The target is an allene oxide cyclase barrel-like domain-containing protein from Flavobacteriaceae.

Target sequence: MKTKTTLLVAIIAVLFSCSPEHNESNMDSLVLDREGETSGDPVTLYQTDLMAGQNILMGYVRVDLVNGEIVVTYQSDGDWVIEETHLFIGELNQLPTNNGGNPKIGQFPYIGTHPAGTTTVAYTGQSMLTGQCVYVAAHAVVTNTISGQSETAWGAGVPIGGNSWAMMFEVCN

Starting nanobody, numbered sequentially along the chain: QVQLVESGGGLVQAGGSLRLSCAASGFTTSVAQMYWYRQAPGKEREWVAAIVLVFGITEYADSVKGRFTISRDNAKNTVYLQMNSLKPEDTAVYYCYVPQRGHYWGQGTQVTVSA

Computed backbone of the complex, before any changes:
């Protein structure tokens, strides 16, 4: 059943069609096996700090639009690695919280356990139309490889609420 | 419904090659990241290789670096593990894992490397 998002695809295709590279759309591959030289290169919508234990800058969270889909990337730097991630992308009223307003990270829809030494984690979320906005709550469990310190980390933004220091941020296309 | 299906395992002589595939279906969005793991008899499951599909970023466990290559075919929604210069120590069940909307594991494919 292809009730095609034909309008969206047509808009994107029109952008490709309006480029002087009409011939190229038939010859160029949009697949990643061309080393990421696709015409669907990421467009960064937002970036914020990834904070461990409230006060430690240990990386960033970046939000890109790639082929109409939102992509959220955790990037650690220095001596920090990412053990687990719990990610929410959506409308504010859909954010899982308990009665006290604390986020229920176990109910966040995007979850992962990552190999030892992981410094980059990405998730593909929903399609985003021009002018659309979503909230992002980006949680991670992180470890410093030098000290062995393990911390909760959040992409910096506004408080979610409740008794925790958990944060969220809004991203618009 | 989400499915991950590994294939391409088999019996091979040491020094030989195999190519494993993991076909992903039923995800409502593009898959952003995929891992290969393996589990030898009596051992814990261990990570082998990772790819961040949207950016083409790859990483490998030290034990396989230089011998194994992870790649993607977007048209087929499939990720590959090319395994060269195989050793008996590579004998294991190989699993693909996708952390997307939950923890998704394939059922695994057996690789046996004979001396």
């Amino acid at each position: 059943m292809k009730t095609k998002t034909t309008l969206l695809v047509a808009i994107i295709a029109v952008l490709f069609s309006c480029s002087p590279e009409h011939n190229e759309s038939n010859m160029d591959s949009l697949v990643l096996d061309r080393e990421g030289e696709t015409s669907g290169d990421p467009v960064t919508l937002y970036q914020t700090d990834l904070m461990a234990g409230q006060n430690i800058l240990m990386g960033y969270v970046r939000v890109d639009l790639v082929n109409g889909e939102i992509v959220v990337t955790y990037q650690s730097d220095g001596d920090w690695v990412i053990e687990e991630t719990h990610l929410f992308i959506g409308e504010l009223n859909q954010l899982p919280t308990n009665n006290g307003g604390n986020p229920k990270i176990g109910q966040f829809p995007y979850i992962g356990t990552h190999p030892a030494g992981t410094t980059t984690v990405a998730y593909t979320g929903q399609s985003m139309l021009t002018g659309q906005c979503v909230y992002v709550a980006a949680h991670a469990v992180v470890t410093n490889t030098i000290s062995g310190q393990s911390e909760t980390a959040w992409g910096a933004g506004v408080p979610i609420g409740g008794n925790s220091w958990a944060m969220m941020f809004e991203v618009c296309n | 419904q989400v499915q991950l299906v590994e294939s391409g395992g088999g019996l091979v002589q040491a020094g030989g090659s195999l190519r494993l595939s993991c076909a992903a279906s039923g995800f409502t969005t593009s898959v952003a990241q995929m891992y290969w793991y393996r589990q030898a008899p009596g051992k814990e499951r261990e990570w082998v290789a990772a790819i961040v599909l949207v950016f083409g970023i790859t990483e490998y466990a030290d034990s396989v670096k230089g011998r194994f290559t992870i790649s993607r075919d977007n048209a087929k929604n499939t990720v590959y593990l090319q395994m060269n210069s195989l050793k008996p120590e590579d004998t294991a069940v190989y699993y693909c894992y996708v952390p997307q909307r939950g923890h998704y594991w394939g059922q695994g494919t057996q690789v046996t490397v004979s001396a």

All structures and binding outcomes here are computed predictions, not measurements.

## Variant 1: T29->H and V52->M

In the starting binder, the first reference, CDR1 residue T29 rests against target T124 and hydrogen-bonds to its backbone, while V52 in CDR2 grazes target T120 and A122. With T29->H and V52->M, the modelled complex seems more loosely bound.

H29 bonds to target Y110 and M52 lies against target L15, T120 and A122, but the binder moves and its F55 leaves target T73. That displacement may outweigh the gains, though neither substitution can be singled out.

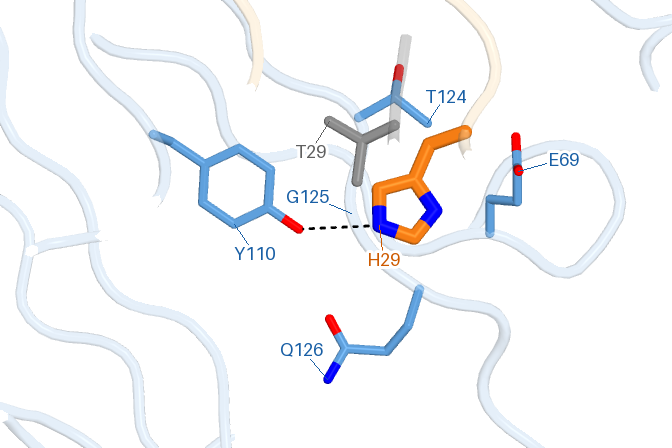
T29->H near target Y110, T124 and Q126, with the old side chain gray, the new one orange and target residues blue. Only one of the repeated predictions is pictured each time, with dashes for its possible hydrogen bonds; a bond that most other predictions lack is treated as absent in the text.

## Variant 2: L53->A

L53 in CDR2 only brushes target L32. Predicted affinity after L53->A stands above that of the reference, and the substitution is carried forward.

A53 has no lasting target contact. Binder Q100 gains a backbone-to-backbone hydrogen bond with target I111, and framework N74 leaves target L32. Trimming a largely idle side chain may let the binder settle better.

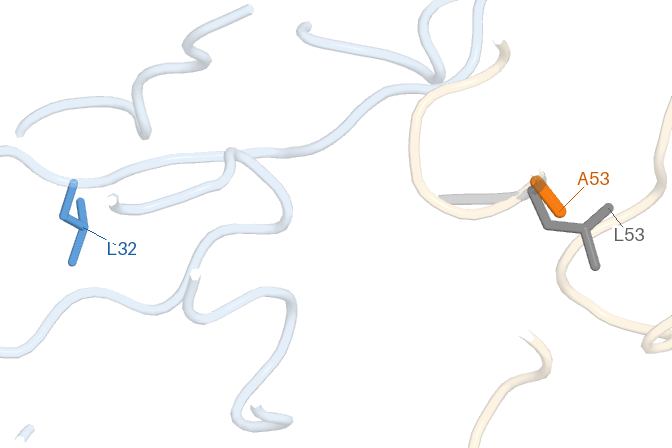
L53->A with target L32.

## Variant 3: P99->Q

P99 in CDR3 sits against target H114. P99->Q yields a binder predicted to be tighter, which becomes the reference.

Q99 lies on target G112 and hydrogen-bonds to H114 and the T113 backbone. The pose adjusts, bringing binder V31 and V52 onto the target while S30 releases target E69. The likely benefit is that glutamine's amide can both donate and accept hydrogen bonds, which proline's ring cannot.

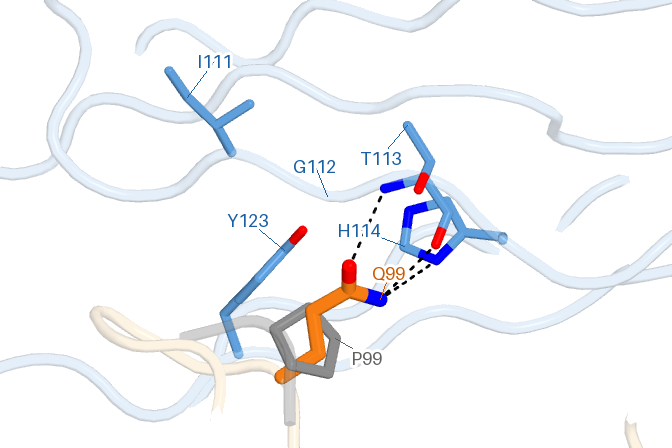
P99->Q beside target G112, T113 and H114.

## Variant 4: Q33->R

Q33 in CDR1 hydrogen-bonds to the target backbone at T120 and A122. With Q33->R, the computed complex seems far more loosely bound.

R33 reaches target T118 and keeps the T120 bond but not the one to A122, and binder Q99 loses its bond to target H114. Arginine is longer and its side chain only donates hydrogen bonds, so it probably cannot match this strand as the amide does.

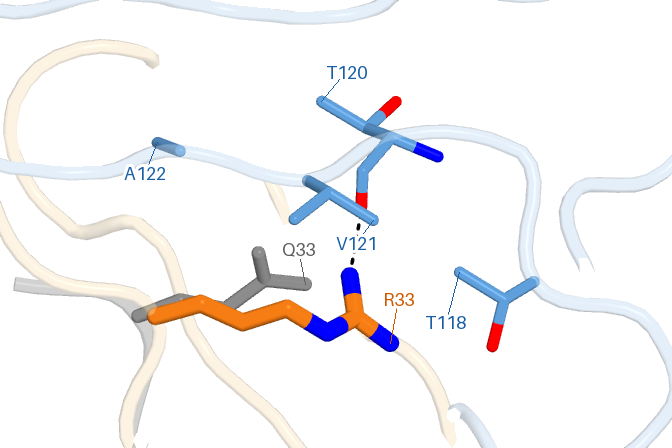
Q33->R with target T118, T120 and A122.

## Variant 5: Q100->M

Q100 in CDR3 bonds to the target backbone at A122 and T124 and leans on target Y123. Predicted affinity after Q100->M is about level with the reference, which stays unchanged.

M100 gives up those bonds and rests on target T124 in a shifted pose. Nonpolar contact may make up for the polar loss.

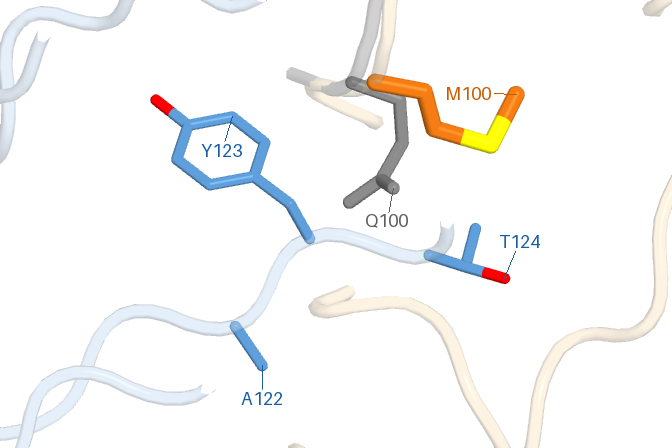
Q100->M beside target A122, Y123 and T124.

## Variant 6: F55->L and R101->Y

F55 in CDR2 covers target P42, D64 and V71, and R101 in CDR3 lies along target P109 and Y110. Together, F55->L and R101->Y yield a binder predicted to be much looser.

L55 meets target P42 and T73, while Y101 merely skims target T124 and G125. The binder moves, and its H103 loses a bond to the target I111 backbone. Poorer packing in either loop could be responsible.

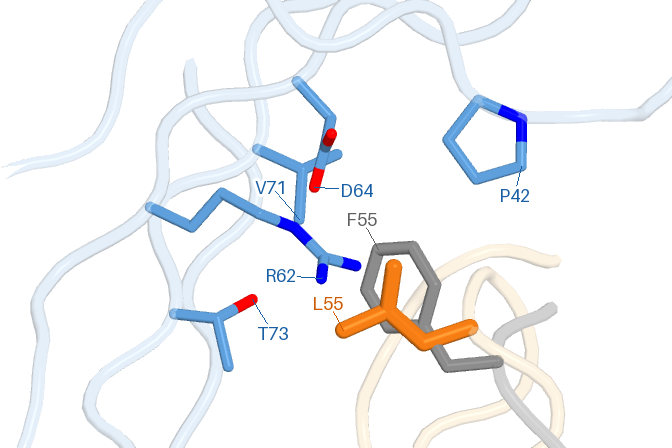
F55->L among target P42, R62, D64, V71 and T73.

## Variant 7: V31->G

V31 in CDR1 touches target V66, V71 and T124, and its backbone bonds to T124. With V31->G, the modelled complex seems about as tightly bound, and the reference is retained.

G31 keeps the backbone bond, binder A32 adds another to target T124, and binder Y35 bonds to target H114. Valine's packing appears dispensable, or is offset by these additions.

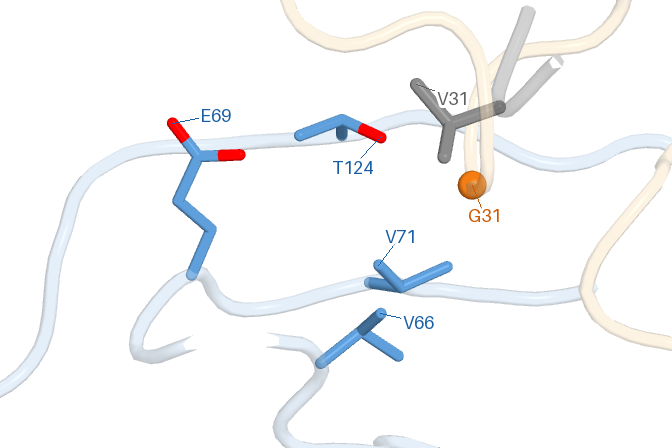
V31->G near target V66, V71 and T124.

## Variant 8: V31->P and Q99->P

Binder V31 supplies that packing and backbone bond, while Q99 bonds to target T113 and H114. After V31->P and Q99->P, computed affinity falls below that of the reference.

In a shifted pose, P31 hardly reaches target T124, and P99 touches target H114 without either bond. Undoing the earlier gain at position 99 probably contributes. Proline also lacks a backbone NH, which may add a cost at position 31.

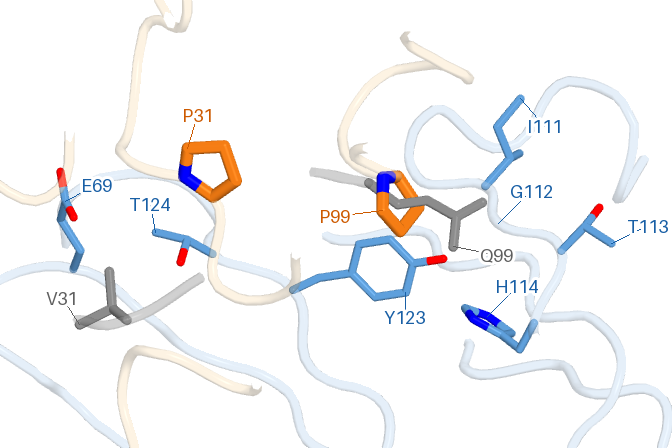
V31->P and Q99->P with target E69, T113, H114 and T124.

## Variant 9: Q99->H and R101->P

In CDR3, Q99 engages target G112 through H114, and R101 contacts target P109 and Y110. Applying Q99->H and R101->P gives a binder expected to hold the target more loosely.

The pose changes, with H99 instead bonding to the target A122 backbone and touching Y123, while P101 retains target Y110. Losing glutamine's bonds is a plausible cause, though proline may also constrain the loop.

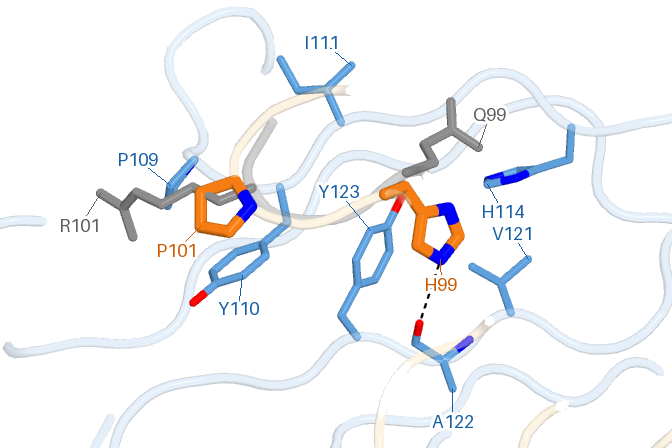
Q99->H and R101->P with target Y110, H114, A122 and Y123.

## Variant 10: V52->I and I57->Q

In CDR2, V52 rests on target A122 and I57 on target T120. With V52->I and I57->Q, the predicted complex seems far more loosely bound.

I52 now meets target T120, Q57 only grazes target Q75 and T120, and binder F55 trades target D64 and V71 for R62. Extra bulk at 52 or polarity at 57 may upset a closely fitted nonpolar patch.

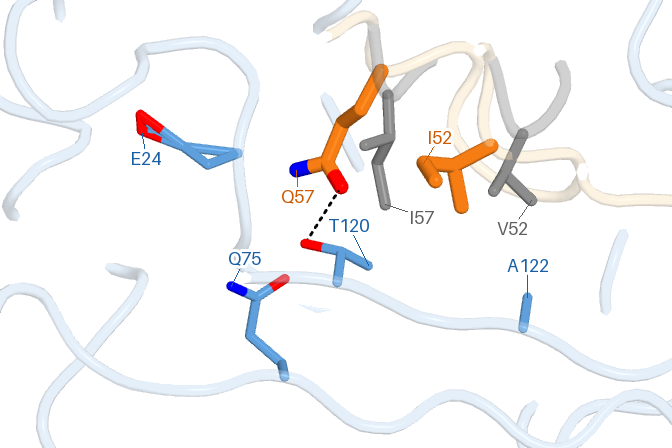
V52->I and I57->Q near target Q75, T120 and A122, with the old binder laid onto the new pose.

## Variant 11: Q33->V

Binder Q33 bridges the backbone of target T120 and A122. Predicted affinity after Q33->V stands far below that of the reference.

The variant cannot be placed reliably, so its contacts are unknown. Valine's short side chain cannot hydrogen-bond, and together with the arginine result this suggests that both glutamine's reach and its amide matter.

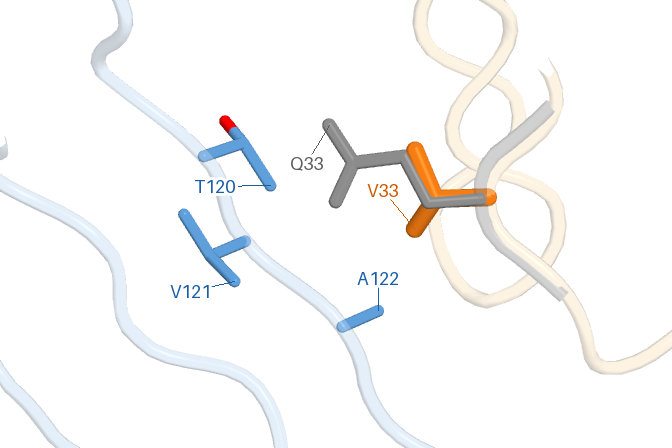
Q33->V beside target T120, V121 and A122, with the variant laid onto the reference pose.

## Variant 12: Y35->H

Y35 in CDR1 lies against target P115. Y35->H yields a binder predicted to be roughly equivalent to the reference, and is not carried forward.

The pose shifts and the smaller ring finds no consistent partner, suggesting that tyrosine's contact contributes little.

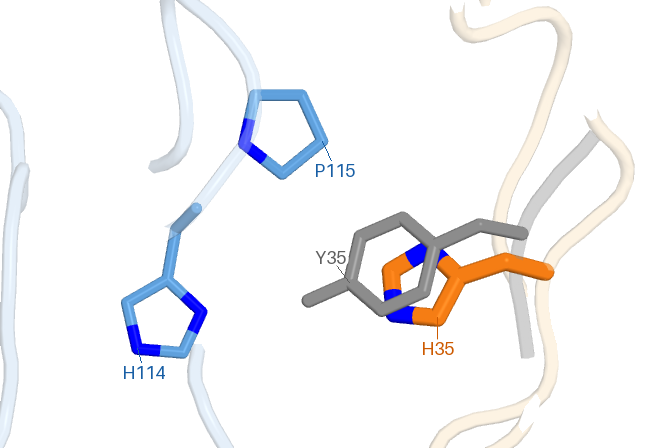
Y35->H near target H114 and P115.

## Variant 13: I57->T and Q99->P

I57 in CDR2 touches target T120, and Q99 in CDR3 bonds to target T113 and H114. With I57->T and Q99->P, the modelled complex seems less tightly bound.

T57 makes no stable contact, and P99 simply rests on target H114. Binder S30 regains target E69 as V31 and V52 lose packing, largely reversing the rearrangement seen with P99->Q. This again implicates position 99, although T57 may share the cost.

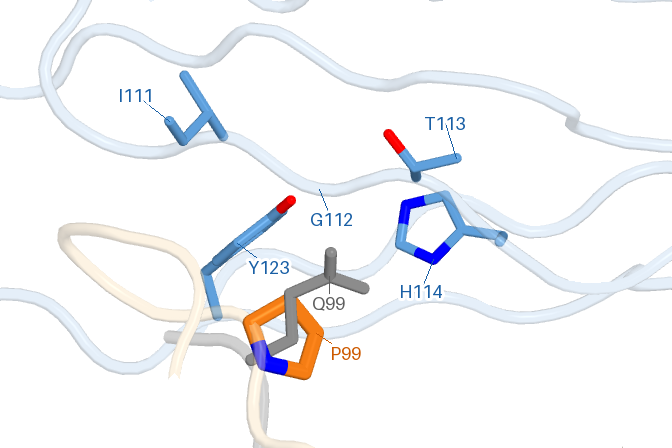
Q99->P beside target G112, T113 and H114.

## Variant 14: Q33->R and E59->K

Binder Q33 bonds to the backbone of target T120 and A122, and E59 in CDR2 bonds to target T119. Computed affinity after Q33->R and E59->K lies far below that of the reference.

No dependable binding geometry emerges. Q33->R was very damaging alone and could account for this, leaving the effect of the charge reversal at 59 unknown.

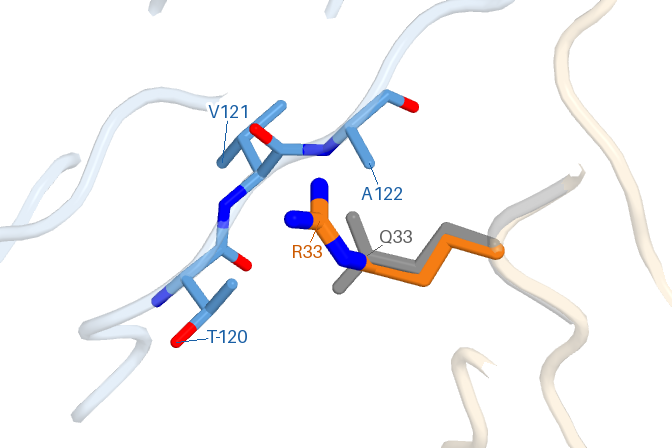
Q33->R near target T120, V121 and A122, with the variant laid onto the reference pose.

## Variant 15: R101->A and G102->R

In CDR3, R101 lies on target P109 and Y110, while G102 has no regular target partner. R101->A with G102->R yields a binder predicted to be tighter, and both enter the reference.

A101 still touches target Y110, and R102 makes no persistent contact. The binder shifts, so that S30 bonds to target E69 and T124 while V31 and F55 lose some packing. The local contacts do not explain the gain. A reshaped loop may seat the binder better, but neither substitution can take the credit alone.

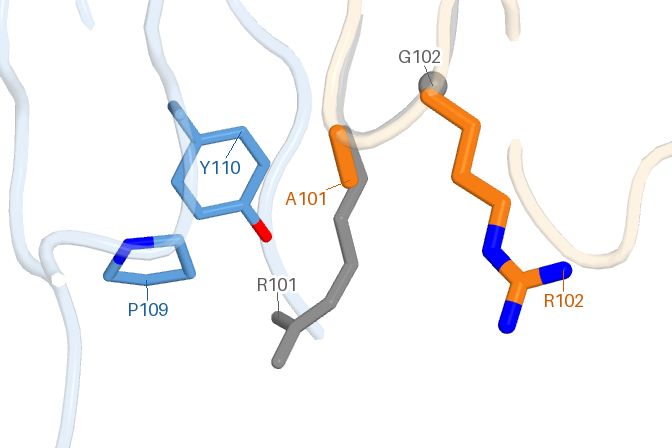
R101->A and G102->R with target P109 and Y110.

## Variant 16: T28->V and S30->I

In CDR1, T28 brushes target E69, while S30 bonds to it by side chain and backbone, and to target T124 by backbone. With T28->V and S30->I, the computed complex seems about as tightly bound, so the reference stands.

V28 remains peripheral. In a shifted pose, I30 keeps the backbone bonds and nestles against target V66 and E69, perhaps compensating for the lost hydroxyl bond.

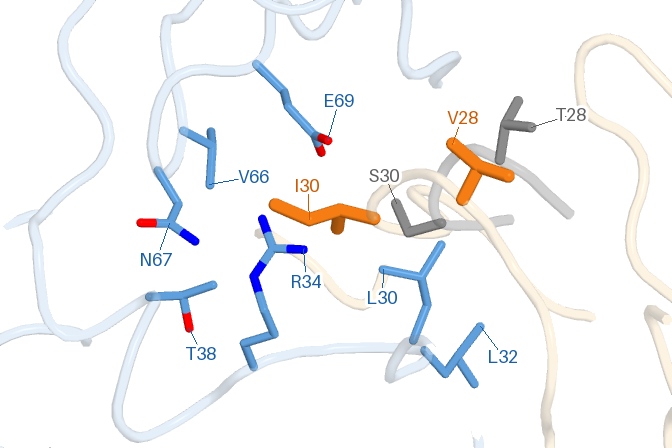
T28->V and S30->I with target residues including V66, N67 and E69.

## Variant 17: Y35->R

Binder Y35 still rests on target P115. Predicted affinity after Y35->R drops below that of the reference.

R35 keeps that contact and adds a bond to target H114, but the binder moves and its S30 loses the bonds to target E69 and T124. Since histidine was tolerated in an earlier reference, arginine's length or charge is a likelier cause than the absence of tyrosine.

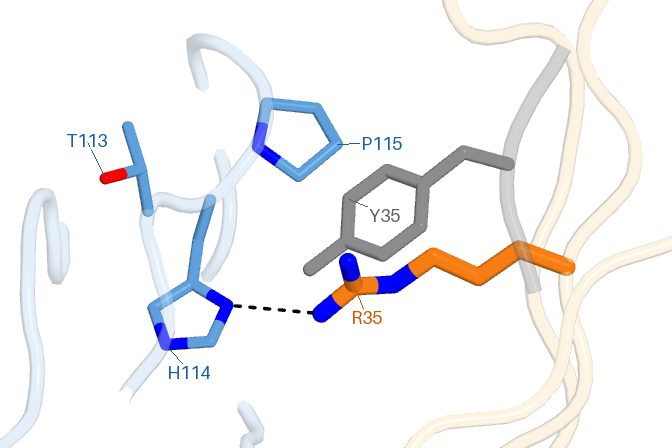
Y35->R beside target T113, H114 and P115.

## Variant 18: S30->K and V52->Q

S30 in CDR1 bonds to target E69 and T124, and V52 in CDR2 sits against target T120 and A122. S30->K with V52->Q yields a binder predicted to be far looser.

Its placement is too uncertain for contacts to explain the result. A longer, polar side chain may fit poorly in valine's place, but the lysine could also contribute.

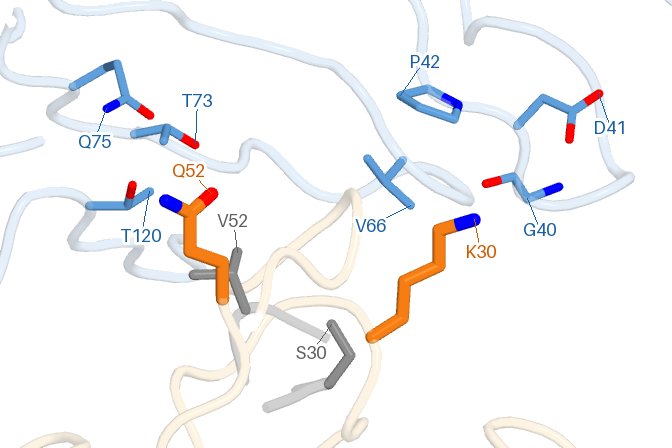
S30->K and V52->Q with target P42, V66, T73 and T120, the variant laid onto the reference pose.

## What the predictions favor

The best design carries L53->A, P99->Q, R101->A and G102->R. It is predicted to bind far better than the starting nanobody, with a confidently modelled interface.

Final sequence: QVQLVESGGGLVQAGGSLRLSCAASGFTTSVAQMYWYRQAPGKEREWVAAIVAVFGITEYADSVKGRFTISRDNAKNTVYLQMNSLKPEDTAVYYCYVQQARHYWGQGTQVTVSA

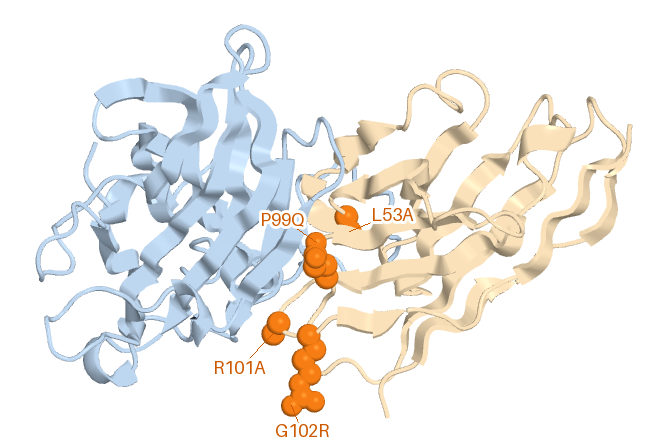
The whole final complex, with the target pale blue, the binder pale orange and side chains that differ from the start as orange spheres.

The predictions favor a binder that hydrogen-bonds to the exposed backbone of the target's strands. The clearest preferences are glutamine at binder position 33, facing target T120 and A122, and at 99, facing target T113 and H114. Every variant replacing either is predicted to bind more weakly.

In CDR2, they favor nonpolar side chains: V52 and I57 over target T120 and A122, and aromatic F55 by target P42, though this evidence comes only from paired substitutions. Small alanine suits binder position 53, and also 101 when accompanied by R102. Binder positions 28, 30, 31, 35 and 100 each tolerate some change, with backbone bonds surviving in the tolerated variants at 30 and 31.

The predictions disfavor arginine or valine at 33, arginine at 35 and proline at 99, as well as every tested pair that enlarges V52. An added contact is no guarantee of improvement, especially when other parts of the binder lose theirs.